The starting design was an antibody Fv directed at an anti-sigma factor antagonist from Thermoleophilia. All structures and binding effects described here were predicted computationally, and none was measured.

Target sequence: MALNVSSERRGDVLVLALTGELDIYTVPSFRETVDRLAKDEPGIMLDLEAVSLIDSSGLGALVSLANQVGERDGQLGLLCPQQSLRRVFEITGLRRAFTFGTTFDELTAAMDRTREGTSNPA

Starting design: VH: EVKLVESGEGLVKPGGSLKLSCAASGFTFSDYDMSWVRQTPEKRLDWVAYIDDDGSETYYADTVKGRFTISRDNARNTLYLQMSSLKSEDTAMYYCTRFSTDRKLLGIDVWGTGTTVTVSS VL: DIVMTQSQKFMSTSVGDRVSVTCKASQNIAIFLAWYQQKSGQSPKVVIYSASNRASGVPDRFTGSGSGTDFTLTISNVQSEDLAEYFCHQFSSLPRTFGGGTKLEIK

A model of the two together, with the target as the first chain:
Amino acid sequence: MALNVSSERRGDVLVLALTGELDIYTVPSFRETVDRLAKDEPGIMLDLEAVSLIDSSGLGALVSLANQVGERDGQLGLLCPQQSLRRVFEITGLRRAFTFGTTFDELTAAMDRTREGTSNPA
Amino acid sequence: EVKLVESGEGLVKPGGSLKLSCAASGFTFSDYDMSWVRQTPEKRLDWVAYIDDDGSETYYADTVKGRFTISRDNARNTLYLQMSSLKSEDTAMYYCTRFSTDRKLLGIDVWGTGTTVTVSS
Amino acid sequence: DIVMTQSQKFMSTSVGDRVSVTCKASQNIAIFLAWYQQKSGQSPKVVIYSASNRASGVPDRFTGSGSGTDFTLTISNVQSEDLAEYFCHQFSSLPRTFGGGTKLEIK
Repeated sequence: MALNVSSERRGDVLVLALTGELDIYTVPSFRETVDRLAKDEPGIMLDLEAVSLIDSSGLGALVSLANQVGERDGQLGLLCPQQSLRRVFEITGLRRAFTFGTTFDELTAAMDRTREGTSNPA
Repeated sequence: EVKLVESGEGLVKPGGSLKLSCAASGFTFSDYDMSWVRQTPEKRLDWVAYIDDDGSETYYADTVKGRFTISRDNARNTLYLQMSSLKSEDTAMYYCTRFSTDRKLLGIDVWGTGTTVTVSS
Repeated sequence: DIVMTQSQKFMSTSVGDRVSVTCKASQNIAIFLAWYQQKSGQSPKVVIYSASNRASGVPDRFTGSGSGTDFTLTISNVQSEDLAEYFCHQFSSLPRTFGGGTKLEIK
């Protein structure tokens, strides 16, 4: 199994914890799972702590998800404690295009600031 | 309006050094990752170096690693490229570039005016 | 390194024609590609972001298409001001790389 997705509600946010690789082979199952679990959710947090790899297709899927969530006035946050994984977002120019945190509390605060201060994406 | 203006053009001998500057205006410089891209006389575009918004992460093309240093001064809205051990292959027009922060519009969104570096004996 | 190949170095066309500039990546880059236009004596400027999204101020006759490895910039109803060199550029991985360019000439 190359990617596993589990869910947990924490307050007003649905946390989706990913384990494994998010790549060209796992993106279809990732999209299907997110559509089933989070289709109507106003706040989604992707926990990437146990993700070992994100390729270009994986990043494309995250962009697509962020756009879908934004179109329904929801929020998407990325919990990404590993510096090596954050480097992938820097290379593609996506680090500033998503809301990041390295801990749940940090990410929650960042998502609250985006909602309160500037509702428009950059 | 958003502008990037490079300076520091020069003619140097092989083995020489030169420092390029890029003055940024019309946007919050400290919000953006920056890069240097060069265009050879044959019109080939080569990425040279990258620096993130606060300067904590840098990356270099293999052809310049160890010889070039990218840096930034966010208080002065300026990007730098310190070049040393210059080779004839480094002859090019050097562009300061800004990368977009909009996830729907990914790419280099601003190119500077360019500054010429010529390395010849 | 991801090699970006623009197989046509030169293209000659007439005003009103439709032309397609192709770009092939040596491996999957999804949507992490942009197209740049460079007119003689000027800096490059973006015409297409994210493989398919037209930059502000770029005429509707410019269209980007493709994903993965095969990309196309299409210019319909070519105008004399479209005389330029066109470069594709990938930023899915380091080193970021450019295609060799396609020079469009207008008869």

Residues are numbered sequentially along each chain, not by an antibody scheme. The Fv sat across the target's 56–67 and 87–97 stretches. Heavy-chain Asp31, Asp33 and Asp53 formed salt bridges with the target's Arg95–Arg96 pair, while heavy-chain Asp52 and Glu57 lay near the like-charged target Glu90. The third heavy-chain loop reached target Ala66, Asn67, Gly93 and Leu94. Light-chain Phe32 rested on a largely nonpolar patch around target Leu59, Gly60 and Leu94, and the third light-chain loop met target Ile91.

Each trial was built on, and compared with, the best design so far, called the reference.

## Trial 1: Heavy-chain 59

Heavy-chain tyrosine 59, which lay against target Arg87 and hydrogen-bonded to it, was mutated to phenylalanine. The variant scored level with the reference and was not kept. The ring still touched target Arg87 without the hydroxyl, suggesting that the hydrogen bond added little.

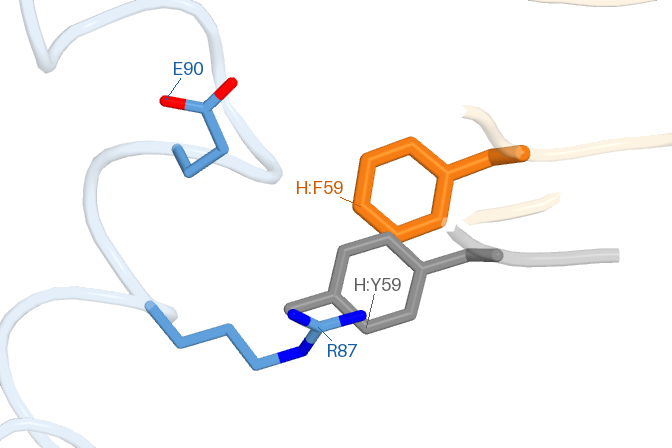
Heavy-chain tyrosine 59 to phenylalanine, with the old side chain in gray, the new one in orange, and target Arg87 and Glu90 in blue. The close-ups each come from a single predicted structure, whose polar contacts are dashed; the description keeps to bonds found in a majority of the models.

## Trial 2: Heavy-chain 99, 102 and 104, light-chain 96

This trial combined heavy-chain phenylalanine 99 to leucine, aspartate 102 to leucine and lysine 104 to valine with light-chain arginine 96 to tyrosine. In the heavy chain, Phe99 had touched target Gly93, Lys104 had touched target Asn67, and Asp102 had no stable partner. The light-chain arginine had hydrogen-bonded to the backbone of target Ile91.

The variant came out far behind in the prediction and was dropped. It could not be placed reliably on the target, so no contacts were available to explain the loss.

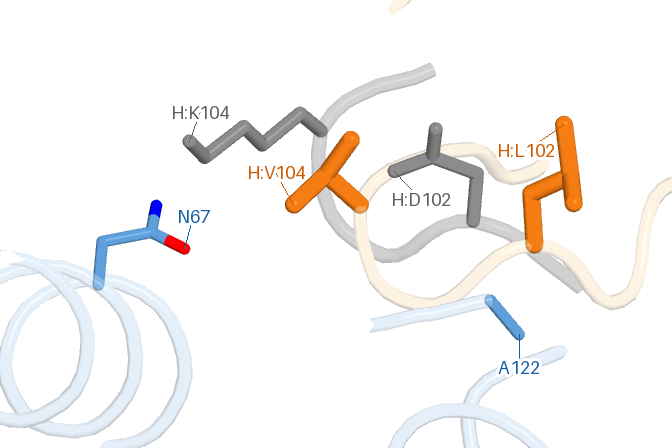
Heavy-chain lysine 104 to valine and aspartate 102 to leucine, overlaid on the reference pose, with target Asn67 and Ala122.

## Trial 3: Heavy-chain 52 and 103

The mutations were heavy-chain aspartate 52 to asparagine and arginine 103 to leucine. The aspartate had sat near target Glu90. The arginine had leaned on target Ala66 and hydrogen-bonded to target Asn67 and the backbones of Ala66 and Ala97.

The pair was predicted to improve binding, and the variant became the reference. Heavy-chain Asn52 now touched and hydrogen-bonded to target Glu90, while heavy-chain Leu103 settled against target Val63, Ala97 and Phe98. Relief of charge repulsion and new hydrophobic packing were both plausible causes, but the trial did not separate them.

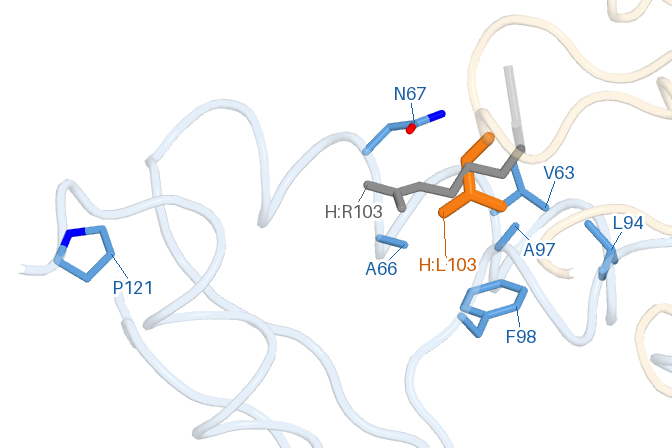
Heavy-chain arginine 103 to leucine, with target Val63, Ala66, Asn67, Ala97 and Phe98.

## Trial 4: Light-chain 29 and 32

Light-chain isoleucine 29 to leucine was paired with light-chain phenylalanine 32 to tyrosine. The isoleucine had only grazed target Ser56, whereas the phenylalanine had covered target Leu59, Gly60, Val63 and Leu94.

This design scored below the reference and was set aside. Light-chain Leu29 made no lasting contact, light-chain Tyr32 lay against target Thr92 and Leu94, and heavy-chain Leu103 lost target Val63 and Phe98. The added hydroxyl may have been a poor fit for the nonpolar patch, although either mutation could have contributed.

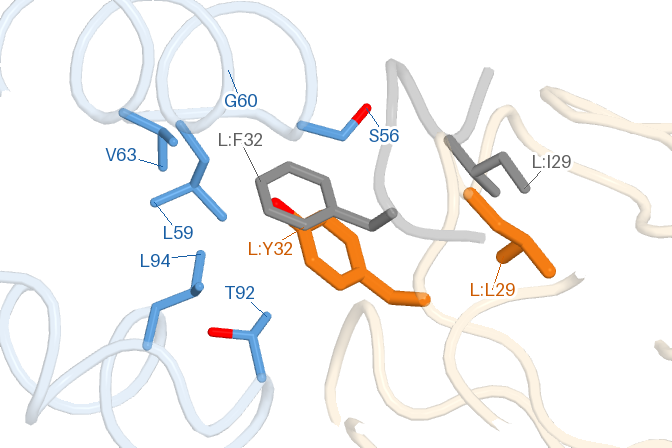
Light-chain phenylalanine 32 to tyrosine and isoleucine 29 to leucine, with target Ser56, Leu59, Gly60, Val63, Thr92 and Leu94.

## Trial 5: Heavy-chain 99, light-chain 93

Heavy-chain phenylalanine 99, which rested on target Gly93, was mutated to threonine, and light-chain serine 93, which brushed target Ile91, to tyrosine. Predicted binding was essentially unchanged, and the reference stood. The threonine hardly reached target Gly93, but the tyrosine touched and hydrogen-bonded to target Ser56, and heavy-chain Glu57 gained a salt bridge to target Arg87. Gains and losses may have cancelled, or all may have been minor.

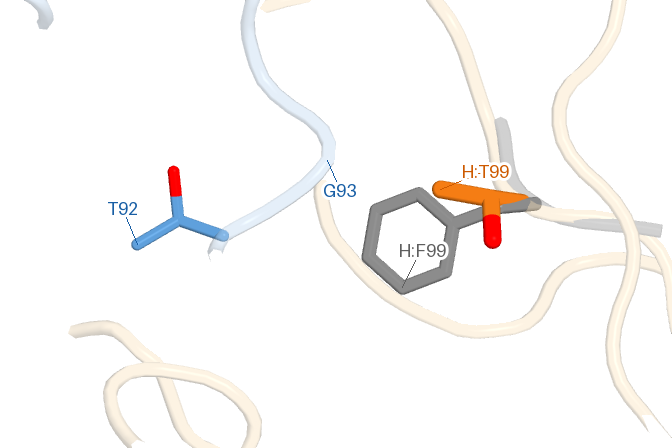
Heavy-chain phenylalanine 99 to threonine, with target Thr92 and Gly93.

## Trial 6: Heavy-chain 53 and 104, light-chain 91 and 93

Heavy-chain aspartate 53 to asparagine and lysine 104 to leucine were tried with light-chain phenylalanine 91 to valine and serine 93 to histidine. The aspartate had formed a salt bridge with target Arg96, and the lysine had lain against target Asn67. Both light-chain residues had skimmed target Ile91, and the phenylalanine also target Thr92.

The combination was predicted to impair binding severely and was discarded. No dependable bound arrangement emerged. Neutralizing a partner of target Arg96 was one possible cause, but it could not be separated from the other three mutations.

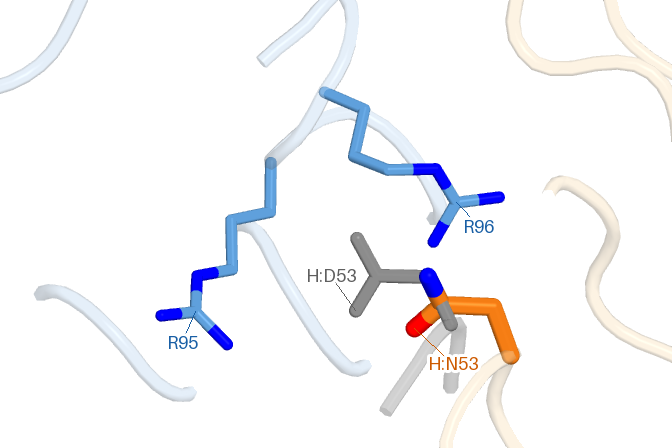
Heavy-chain aspartate 53 to asparagine, with target Arg95 and Arg96.

## Trial 7: Heavy-chain 31 and 99, light-chain 94 and 96

The mutations were heavy-chain aspartate 31 to tyrosine and phenylalanine 99 to tyrosine, plus light-chain leucine 94 to asparagine and arginine 96 to tyrosine. The aspartate had held target Arg96 by a salt bridge and a backbone hydrogen bond, and the phenylalanine had touched target Gly93. The light-chain leucine had pressed against target Ile91, whose backbone accepted a hydrogen bond from the light-chain arginine.

The variant scored far below the reference and was not kept. Heavy-chain Tyr31 touched target Arg96 without pairing charges, and heavy-chain Tyr99 had no consistent partner. Light-chain Asn94 bonded to the backbone of target Ile91, while light-chain Tyr96 made only glancing contacts. Losing a salt bridge and a hydrophobic contact together may have contributed.

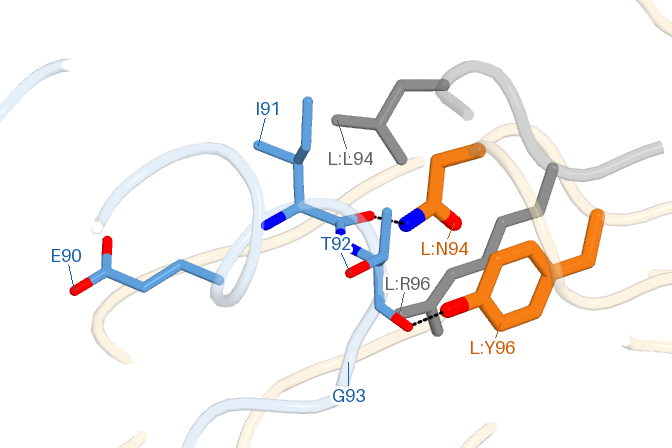
Light-chain arginine 96 to tyrosine and leucine 94 to asparagine, with target Glu90, Ile91, Thr92 and Gly93.

## Trial 8: Heavy-chain 33

Heavy-chain aspartate 33, which in the reference sat near the like-charged target Glu90, was mutated to asparagine. The two designs came out about even in the prediction, so the aspartate stayed. The asparagine only grazed target Glu90 and Gly93, and removing the charge alone apparently brought no net benefit.

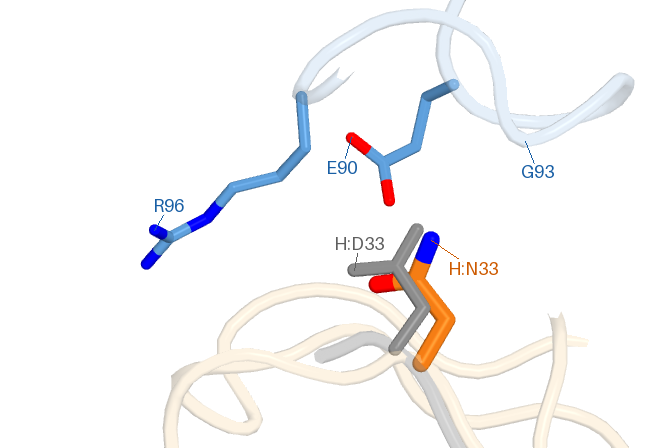
Heavy-chain aspartate 33 to asparagine, with target Glu90, Gly93 and Arg96.

## Trial 9: Heavy-chain 103

Heavy-chain leucine 103, which lay against target Val63, Ala97 and Phe98, was mutated to glycine. This was predicted to impair binding, and the leucine was retained. Glycine scarcely reached target Val63 and Ala97, and heavy-chain Asp53 lost its packing against target Arg96. The leucine's hydrophobic contact probably mattered, though glycine may also have loosened the loop.

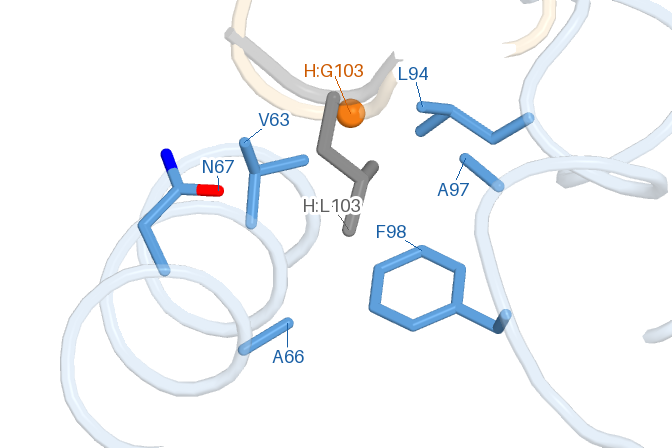
Heavy-chain leucine 103 to glycine, with target Val63, Ala97 and Phe98.

## Trial 10: Heavy-chain 100, light-chain 94

Heavy-chain serine 100 to threonine accompanied light-chain leucine 94 to tryptophan. The serine had brushed target Gly93, and the leucine had rested on target Ile91.

The pair came out far behind in the prediction and was dropped. Both new residues kept the old contacts, and heavy-chain Tyr59 lost its hold on target Ile91. The bulky tryptophan may have crowded that site, but the contacts did not explain so large a loss.

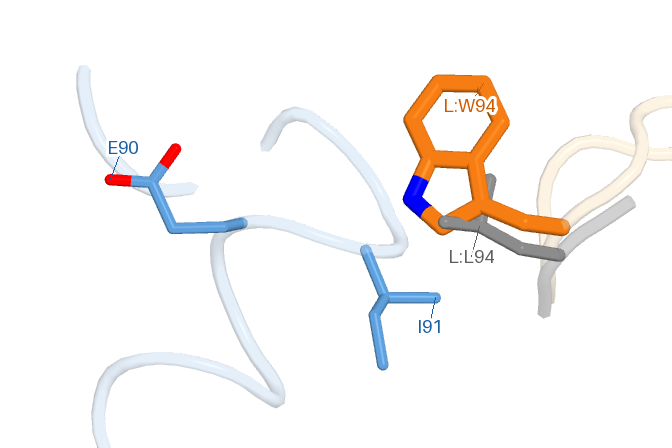
Light-chain leucine 94 to tryptophan, with target Glu90 and Ile91.

## Trial 11: Light-chain 32

Light-chain phenylalanine 32 to tyrosine was now made alone, altering the ring that covered target Leu59, Gly60, Val63 and Leu94. It scored below the reference, and phenylalanine stayed.

The tyrosine kept target Leu59 and Leu94 but traded Gly60 and Val63 for the more polar Ser56 and Thr92. Heavy-chain Leu103 again lost target Val63, and new salt bridges from heavy-chain Asp33 did not compensate. One hydroxyl was thus enough to lower predicted binding, probably because it was costly to bury against this patch.

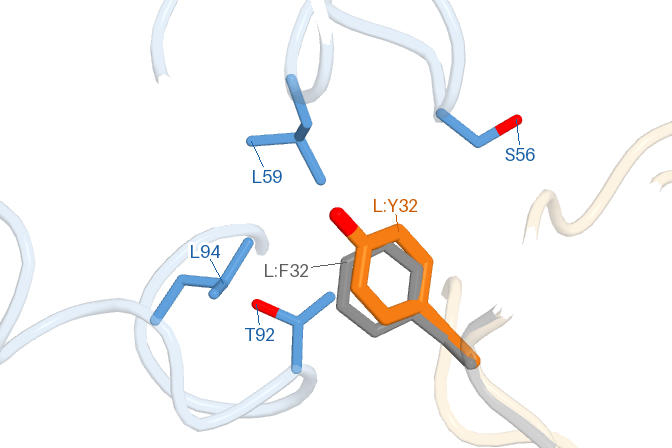
Light-chain phenylalanine 32 to tyrosine, with the old binder overlaid on the new pose beside target Ser56, Leu59, Thr92 and Leu94.

## Trial 12: Heavy-chain 33

Heavy-chain aspartate 33, still close to target Glu90, was mutated to tyrosine. The variant came out ahead in the prediction and became the reference.

The tyrosine hydrogen-bonded to target Glu90 and Arg95 and lay against target Glu90, Gly93 and Arg96. Heavy-chain Tyr50 and light-chain Arg96 also gained hydrogen bonds to the target backbone. Since asparagine had made little difference here, the benefit probably came from the ring's surface and the hydroxyl's reach more than from charge removal.

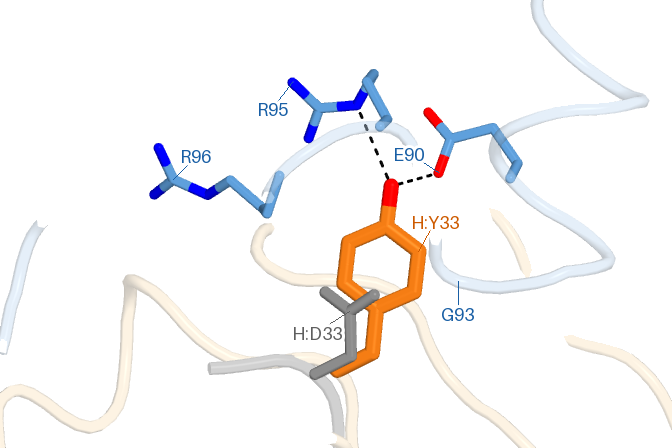
Heavy-chain aspartate 33 to tyrosine, with target Glu90, Gly93, Arg95 and Arg96.

## Trial 13: Light-chain 30, 92, 94 and 96

Four light-chain mutations came together: alanine 30 to serine, serine 92 to valine, leucine 94 to isoleucine and arginine 96 to histidine. The alanine had touched target Ser56, and the original serine had skimmed target Ser56 and Thr92. The leucine had rested on target Ile91, and the arginine had bonded to the backbones of target Ile91 and Thr92.

The set was predicted to improve binding, and all four were carried forward. Light-chain Ser30 and Val92 both lay against target Ser56. Light-chain Ile94 preserved the contact with target Ile91, and light-chain His96 the bond to its backbone. Closer packing by the valine may have helped, but some contacts were lost elsewhere and no mutation could be credited alone.

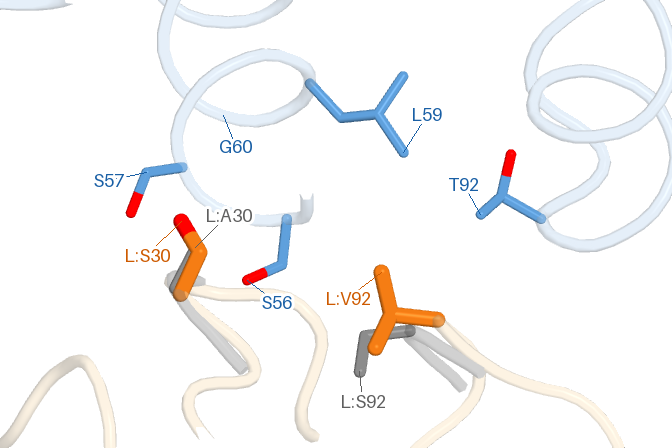
Light-chain alanine 30 to serine and serine 92 to valine, with target Ser56, Ser57, Leu59, Gly60 and Thr92.

## Trial 14: Heavy-chain 50, light-chain 30

Heavy-chain tyrosine 50 to isoleucine was paired with light-chain serine 30 to asparagine. The tyrosine had touched target Ile91 and hydrogen-bonded to the target backbone at Glu90, Ile91 and Gly93. The serine had touched target Ser56.

The variant roughly tied with the reference and was not adopted. The isoleucine made only faint contact, while the asparagine reached target Ser56 and Ser57, and heavy-chain Tyr59 met target Glu90. Either the lost hydrogen bonds were worth little or the new contacts offset them.

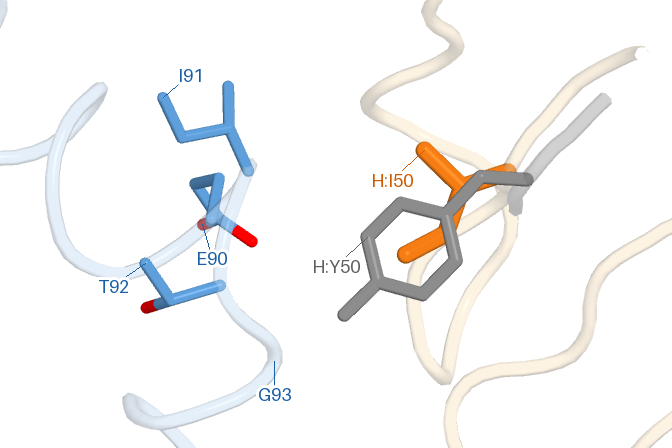
Heavy-chain tyrosine 50 to isoleucine, with target Glu90, Ile91, Thr92 and Gly93.

## Trial 15: Heavy-chain 50 and 52, light-chain 92 and 96

Heavy-chain tyrosine 50 to asparagine and asparagine 52 to arginine were combined with light-chain valine 92 to tyrosine and histidine 96 to valine. Heavy-chain Tyr50 and light-chain His96 had bonded to the target backbone at or around Ile91. Heavy-chain Asn52 had bonded to target Glu90, and light-chain Val92 had touched target Ser56.

This design came out behind in the prediction, leaving the reference in place. Heavy-chain Arg52 formed a salt bridge with target Glu90 but approached the like-charged target Arg95. Heavy-chain Asn50 kept a bond to the backbone of target Ile91, which light-chain Val96 could not do. Light-chain Tyr92 spread over target Asp55, Ser56 and Leu59, while light-chain Phe32 lost target Leu94. Repulsion and lost contacts may have outweighed the gains.

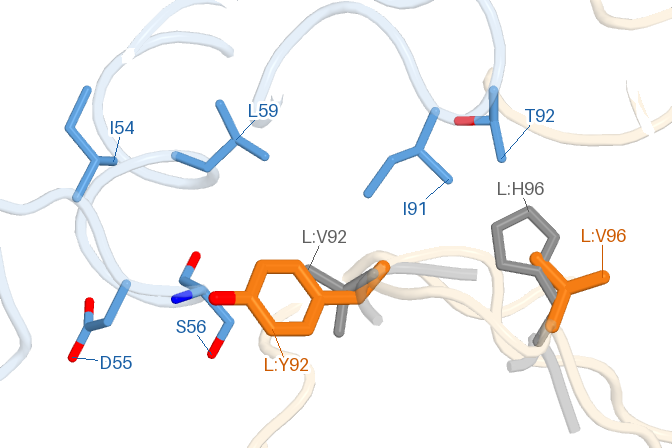
Light-chain valine 92 to tyrosine and histidine 96 to valine, with target Asp55, Ser56, Leu59, Ile91 and Thr92.

## Trial 16: Light-chain 29 and 30

The light-chain mutations were isoleucine 29 to tyrosine and serine 30 to glutamine. The isoleucine had grazed target Ser56, and the serine had sat against it.

The variant scored below the reference and was set aside. Both new residues made only marginal contact, light-chain Asn28 lost its hydrogen bond to target Ser57, and light-chain Phe32 lost target Val63. The larger side chains may have shifted the loop.

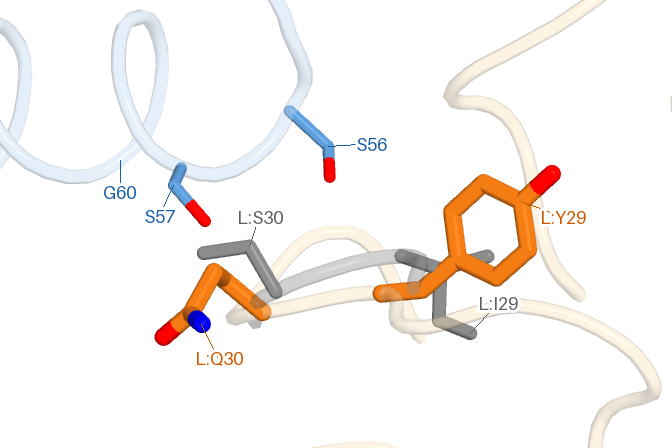
Light-chain serine 30 to glutamine and isoleucine 29 to tyrosine, with target Ser56, Ser57 and Gly60.

## The final design

The best design was the one from trial 13, which came out far ahead of the start in the prediction and had a confidently modelled interface. Its new residues were heavy-chain Tyr33, Asn52 and Leu103, and light-chain Ser30, Val92, Ile94 and His96.

Final design: VH: EVKLVESGEGLVKPGGSLKLSCAASGFTFSDYYMSWVRQTPEKRLDWVAYINDDGSETYYADTVKGRFTISRDNARNTLYLQMSSLKSEDTAMYYCTRFSTDLKLLGIDVWGTGTTVTVSS VL: DIVMTQSQKFMSTSVGDRVSVTCKASQNISIFLAWYQQKSGQSPKVVIYSASNRASGVPDRFTGSGSGTDFTLTISNVQSEDLAEYFCHQFVSIPHTFGGGTKLEIK

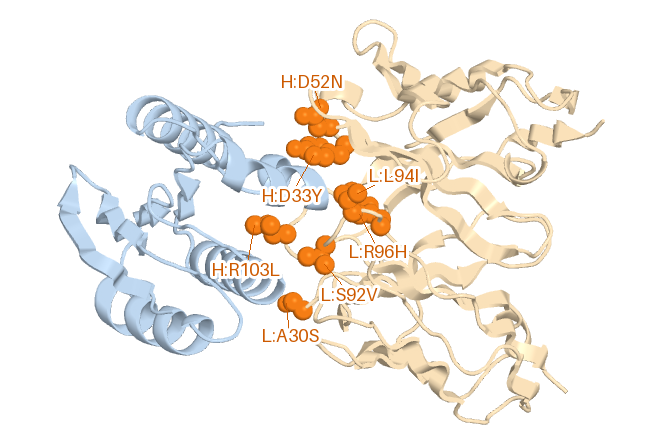
The whole final complex, with the target in pale blue, the binder in pale orange and side chains that differ from the start as orange spheres.

## What this target wants

Around target Glu90, the predictions favored neutral hydrogen-bonding partners: tyrosine at heavy-chain 33 and, with less direct support, asparagine at heavy-chain 52. Heavy-chain Asp31 and Asp53 supplied negative charge for the target's Arg95–Arg96 pair. The nonpolar surface around target Val63 favored phenylalanine at light-chain 32 and leucine at heavy-chain 103. Target Ile91 was best served by an aliphatic residue at light-chain 94 and a hydrogen bond from histidine or arginine at light-chain 96, and target Ser56 by compact residues at light-chain 30 and 92.

The predictions argued most directly against tyrosine at light-chain 32 and glycine at heavy-chain 103. More tentatively, because these came only in combinations, they disfavored removing the acids at heavy-chain 31 or 53, placing arginine at heavy-chain 52, and introducing large aromatic rings at light-chain 29, 94 or 96.